Mutating a nanobody against primosomal replication protein N

The target was primosomal replication protein N from Alcanivoracaceae.

Target sequence: MSTQQNCCVLTGQIAEIEPVRYTPAGVPRLRVWLEHRSRQEEAGTPREVHARLAVILAGTLTDSASGLNVGDQVRVEGFISRAGLKGDAKDRLQLHAQSLSRLD

Starting nanobody, numbered sequentially along the chain: QVQLQESGGGLVQAGGSLRLSCVASGRIDDDFSMVWFRQAPGKERKFVAAIRRGKTYYAESVKGRFTISRDNAKNTVHLQMNSLKPEDTAVYYCHSYDLSTETSYWGKGTQVTVSS

Here is the predicted structure of the unmutated complex.
Amino acid sequence: MSTQQNCCVLTGQIAEIEPVRYTPAGVPRLRVWLEHRSRQEEAGTPREVHARLAVILAGTLTDSASGLNVGDQVRVEGFISRAGLKGDAKDRLQLHAQSLSRLD
Amino acid sequence: QVQLQESGGGLVQAGGSLRLSCVASGRIDDDFSMVWFRQAPGKERKFVAAIRRGKTYYAESVKGRFTISRDNAKNTVHLQMNSLKPEDTAVYYCHSYDLSTETSYWGKGTQVTVSS
């Protein structure tokens, strides 16, 4: 249990910024949609990779997002988690940001 | 430390209006988000409206009926509630989140009751 790792780094373009929401405990949250495109190698074969992933910013990180706009290139570090506990959300993944930085 | 005090609750007929106020006992910068939540008996607390850096945000159930505003000179946040419905009946809480300390501050709540 303590030996499991969950670290994700993703770069991409912001496709959508949802309005801020607040947890029942009053913690601010932002959901941002990140579009990723890259070329990767898989089993010796080049592959075009497209991914669209929800990125969750919470607490102080919502202030770091104050200058973000759709179209911005960003780098996100964090961990992967389920989007929710029931229905289709239990099979969808999202990236919970621990840091976010803007790229030029 | 910030202390929050709500006022303006009461009993009102459906279709009526109320204006809630929340006075803070400390300096509140524009970076603080000011939020209204509500909680009906036996239900979880739910987001109603927020104001942060001059931008406003609303729960879908209140959009177009409620207006949040802020008077920084008086350290006060208001919630103008129009076209009230029985389902708006709840205790309304004022909340502030300090981003620098990641600390939540809650008021004691004010009761709003909308009769049909």

All structures and binding effects described here were computed, and none was measured.

Round 1 tried S33V in the nanobody's CDR1, where the serine hydrogen bonded to target Y22 and rested against it. Predicted binding was reduced, and the starting design stayed the parent. The mutant could not be placed on the target with confidence. Valine has no hydroxyl and is branched, so the likely cost was the lost hydrogen bond, crowding beside the tyrosine, or both.

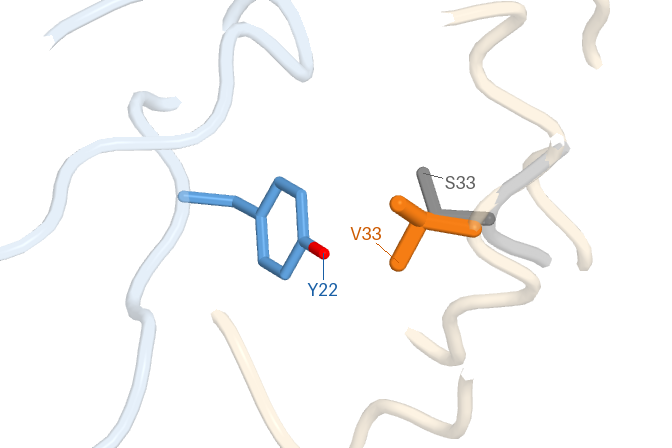
S33V beside target Y22, with the old side chain in gray, the new one in orange and target residues in blue. In every panel, a dashed line is a polar contact in that particular model; only those that persist from model to model count as bonds in the text.

Round 2 made Y97R in CDR3, replacing a ring that lay against target V27, P28 and G59. The mutant ranked worse and was dropped. It had no reliable pose, but a flexible, charged arginine is plausibly a poor substitute for a flat ring on such a nonpolar patch.

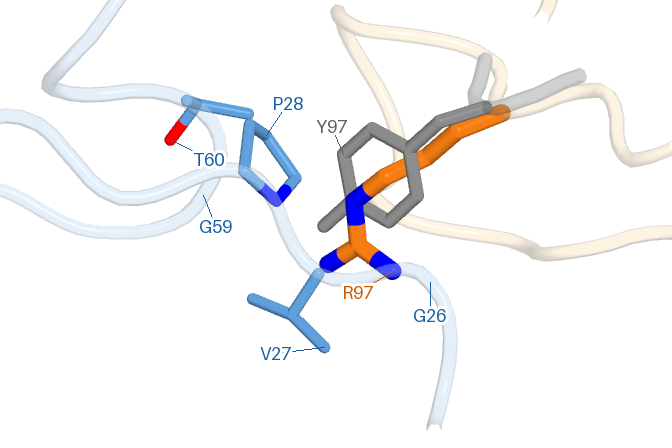
Y97R with target G26, V27, P28, G59 and T60.

In round 3 the mutation was E102Y, also in CDR3. The glutamate touched and hydrogen bonded to T60, in a target helix. The predicted effect was negative, so E102 stayed. The modelled complex was too uncertain to read contacts from, though tyrosine may have been unable to reproduce the carboxylate's interaction with the threonine.

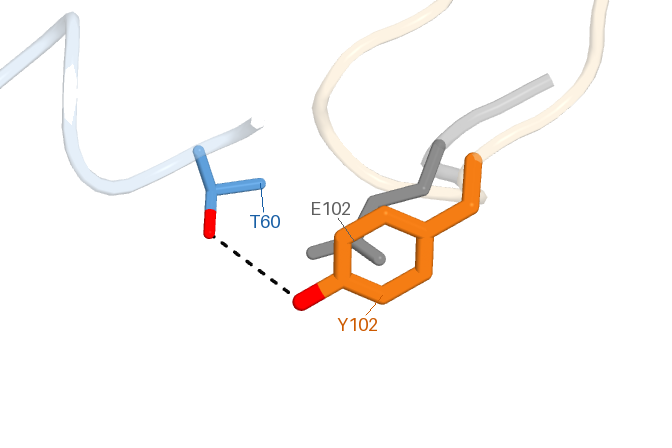
E102Y next to target T60.

Round 4 tested T103K, at a CDR3 position with no steady target contact. Predicted binding was improved, and this became the parent. The lysine made no steady contact either, and neighboring S104 lost its hydrogen bond to the backbone of target A25. The contacts do not explain the gain.

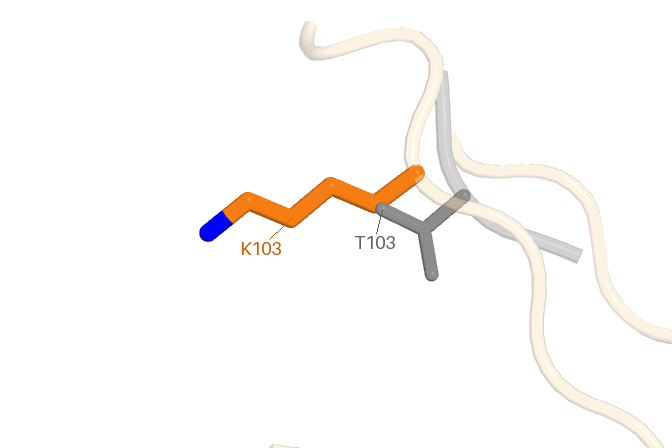
T103K, with no target residue near enough to be drawn.

Round 5 introduced A50P in CDR2, where alanine sat against target Y22. Predicted binding was essentially unchanged, and the parent was kept. Proline also touched Y22. Nanobody E44 and R45 picked up contacts with target P24, and Y57 with P19, while R52 lost its packing and hydrogen bonds with target T62. These shifts may have offset one another, and either compact side chain seemed acceptable beside Y22.

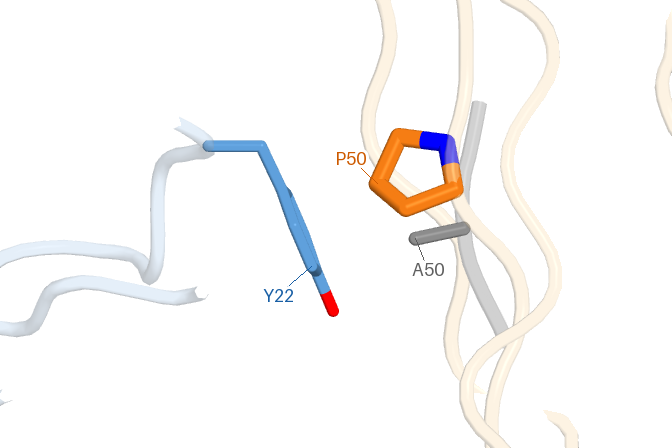
A50P alongside target Y22.

Round 6 combined Y97S+S104W in CDR3. Y97 covered target V27, P28 and G59, while S104 only grazed A25. The result was a large predicted loss, and neither mutation was kept. No dependable pose emerged. Removing the ring at 97 probably left the nonpolar patch uncovered, but the bulky tryptophan could also have contributed.

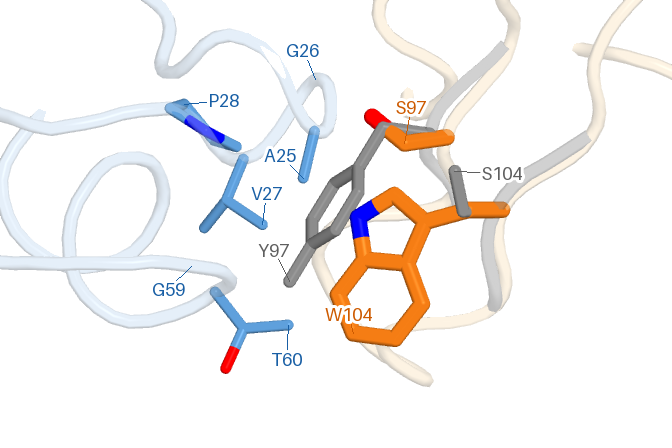
Y97S+S104W laid onto the earlier design's pose, with target A25 to P28, G59 and T60.

Round 7 tried L99F in CDR3, where the leucine leaned on target D63. This was computed to be strongly favorable, and it joined T103K in the parent. Phenylalanine kept the D63 contact and also reached target P28 and T60. Elsewhere, nanobody E44 gained contact with target P24, and R52 let go of T62. The larger, flat side chain probably helped by bridging the strand carrying P28 and the helix carrying T60 and D63.

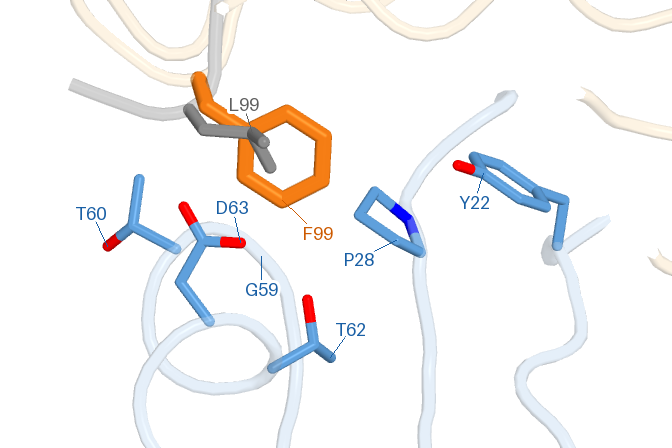
L99F among target Y22, P28, G59, T60, T62 and D63.

Round 8 made Y97L, at a tyrosine that now rested on target P28 and G59. Predicted binding was sharply reduced, so Y97 stayed. Leucine held on to P28 but not G59. Nanobody R53 formed a salt bridge with target D63, but S33 lost its hydrogen bond to Y22, F37 came off Y22, and E44 came off P24. Being hydrophobic was apparently not enough here, and the tyrosine's shape may have helped seat the rest of the interface.

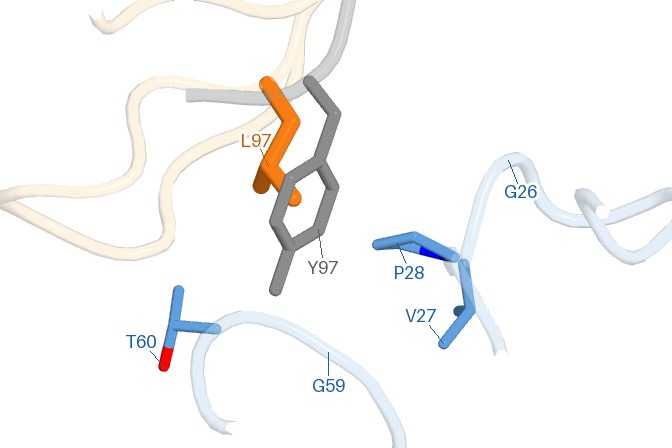
Y97L with target G26, V27, P28, G59 and T60.

Round 9 paired F99A+E102R. F99 spanned target P28, T60 and D63, and E102 lay against T60 and hydrogen bonded to it. The pair ranked far worse and was discarded, with no trustworthy pose to inspect. Alanine removed the bridging ring and arginine reversed the charge beside T60, so either could have been responsible.

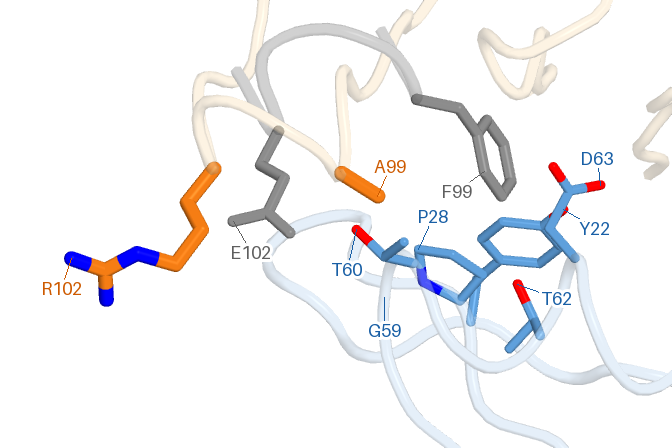
F99A+E102R with target Y22, P28, G59, T60, T62 and D63.

In round 10, F99M alone replaced the ring that touched target P28, T60 and D63. The predicted effect was strongly negative, and the parent was retained. Methionine reached P28 and D63 but missed T60, and nanobody E44 lost contact with target P24. Together with the earlier leucine, this suggested that an aliphatic chain fills the site less well than a rigid aromatic ring.

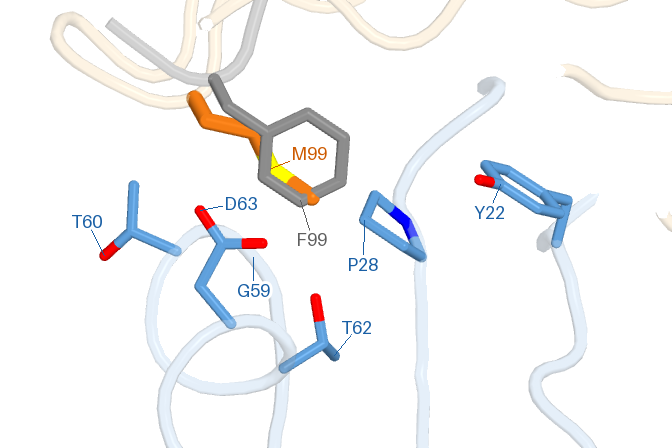
F99M among target Y22, P28, G59, T60, T62 and D63.

Round 11 tested Y57H in CDR2, where tyrosine contacted V20 in a target loop. The mutant ranked about the same, and Y57 was left in place. Histidine made the same contact, so a smaller, more polar ring appeared sufficient at this spot.

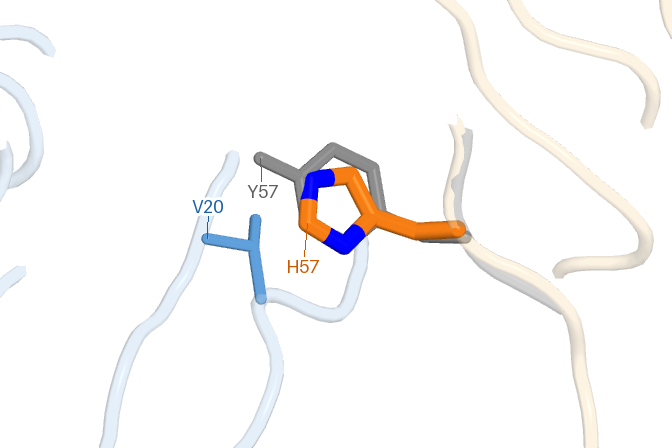
Y57H beside target V20.

Round 12 brought Y97W+F99N. Nanobody Y97 sat on target P28 and G59, and F99 on P28, T60 and D63. Predicted binding fell steeply, and both mutations were dropped. Tryptophan kept P28 and G59 and added V27. Asparagine touched T60 and hydrogen bonded to D63, but left P28. Nanobody R53 gained a salt bridge with D63, while E44 lost P24. Giving up the ring at 99 was the likelier cause, in view of F99M, but tryptophan was not tested separately.

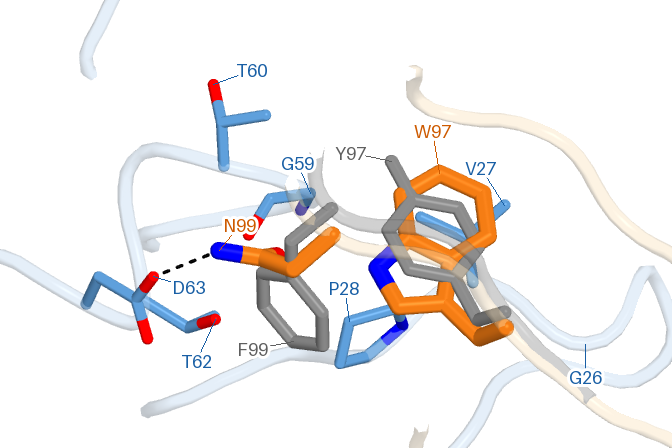
Y97W+F99N with target G26, V27, P28, G59, T60, T62 and D63.

Round 13 tried R52L+S104R. In CDR2, R52 formed a salt bridge with target D63, and in CDR3, S104 brushed A25 and G26. The outcome was a predicted gain, and both mutations went into the parent. Leucine had no steady target contact, but nanobody R53 now paired with D63. R104 hydrogen bonded to the backbone of target A25 and lay along G26 and V27. Arginine's long chain and polar tip plausibly suited this exposed backbone, while R53 may have covered for R52. Neither mutation was isolated, so the gain belonged to the pair.

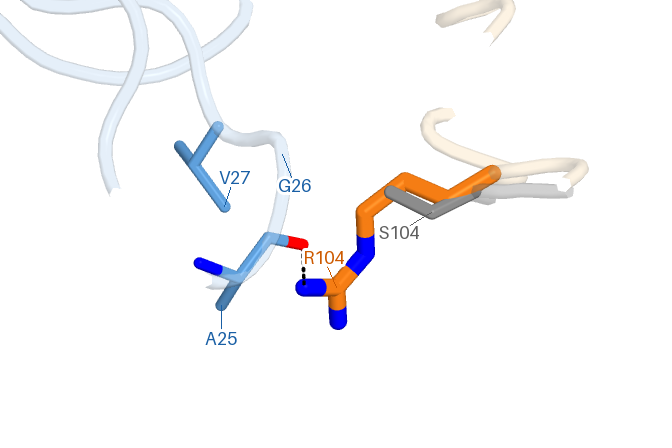
S104R with target A25, G26 and V27.

Round 14 combined Y57E+Y97P. Y57 touched target P19 and V20, and Y97 touched P28 and G59. The combination was computed to be very unfavorable and was not carried forward. Its position on the target was left uncertain. Proline removed the ring at 97 and may have distorted CDR3, while glutamate put a charge beside nonpolar residues. Their separate effects could not be told apart.

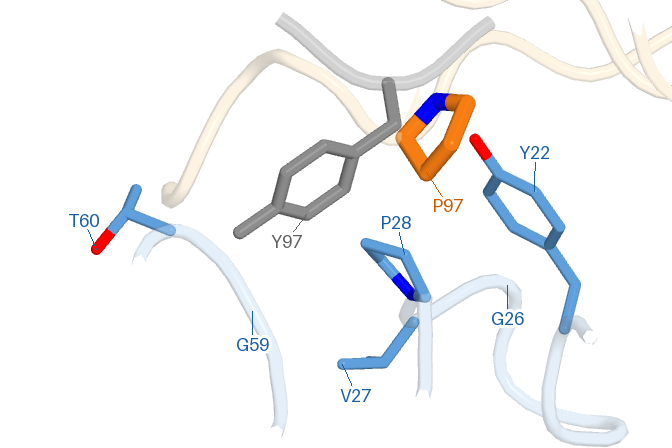
Y97P laid onto the earlier design's pose, with target Y22, G26, V27, P28, G59 and T60.

Round 15 made F99K+R104Y. F99 bridged target P28, T60 and D63, and R104 ran along G26 and V27 with a hydrogen bond to the A25 backbone. A large predicted loss followed, leaving the parent as it was. No convincing complex was obtained. Lysine could in principle pair with D63, but it probably could not replace the ring's packing, and tyrosine may have lacked arginine's fit along the backbone.

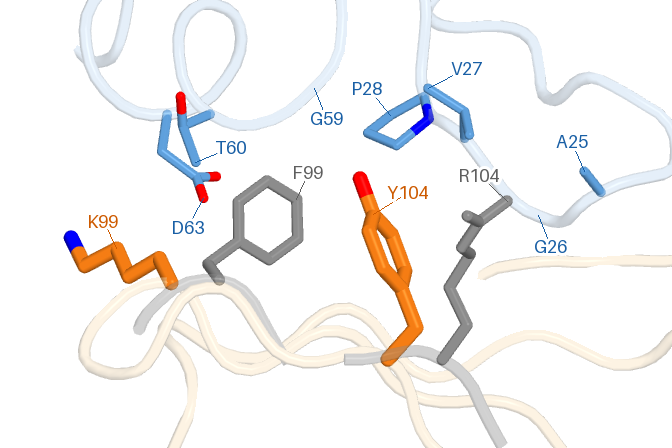
F99K+R104Y with target A25 to P28, G59, T60 and D63.

Round 16 tested V35I in CDR1, where valine packed against target Y22. The mutant ranked much worse, and V35 was kept. Isoleucine still touched Y22, but the nanobody's framework lost contacts, with F37 coming off target T23, E44 off P24 and F47 off R21. The likely reading is that space around Y22 was tight, and even an extra methyl group nudged the neighboring surface away.

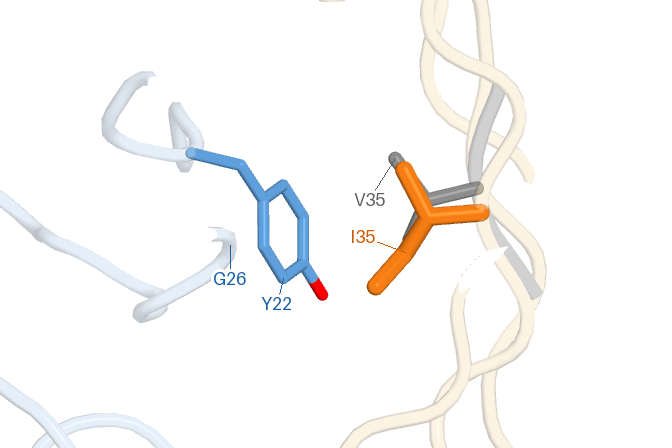
V35I near target Y22 and G26.

The best design overall was the parent from round 13, carrying R52L+L99F+T103K+S104R. It ranked far better than the start, and its predicted interface was moderately confident.

Final sequence: QVQLQESGGGLVQAGGSLRLSCVASGRIDDDFSMVWFRQAPGKERKFVAAILRGKTYYAESVKGRFTISRDNAKNTVHLQMNSLKPEDTAVYYCHSYDFSTEKRYWGKGTQVTVSS

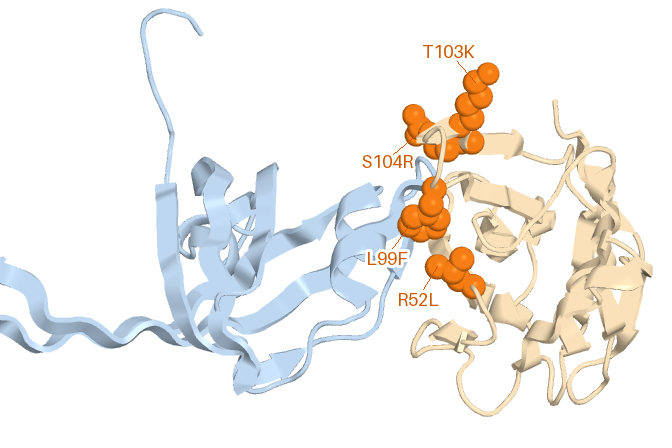
The whole final complex, with the target in pale blue, the nanobody in pale orange and side chains that differ from the start as orange spheres.

For this target, the predictions favor a close fit around Y22, built from nanobody S33, V35, F37, F47 and A50. Position 33 seems to need a small hydrogen-bonding side chain and position 35 one no larger than valine, while 50 accepts alanine or proline. The neighboring target stretch from A25 to V27 offers backbone hydrogen bonds, taken by nanobody H95 and R104, with W106 against G26. Those at 95 and 106 were never varied, and arginine at 104 was favored only together with R52L.

The clearest predicted preference is for aromatic rings on either side of target P28, with nanobody Y97 reaching G59 and F99 reaching T60 and D63. Beside that helix, the predictions support keeping E102 near T60, and the best design had R53 as a positive partner for D63. Nanobody position 57 tolerates tyrosine or histidine against target V20, and lysine at 103 is favored for reasons the contacts do not show. What the predictions argue against is added bulk at 33 or 35, tyrosine at 102, and trading either CDR3 ring at 97 or 99 for an aliphatic, small or charged side chain.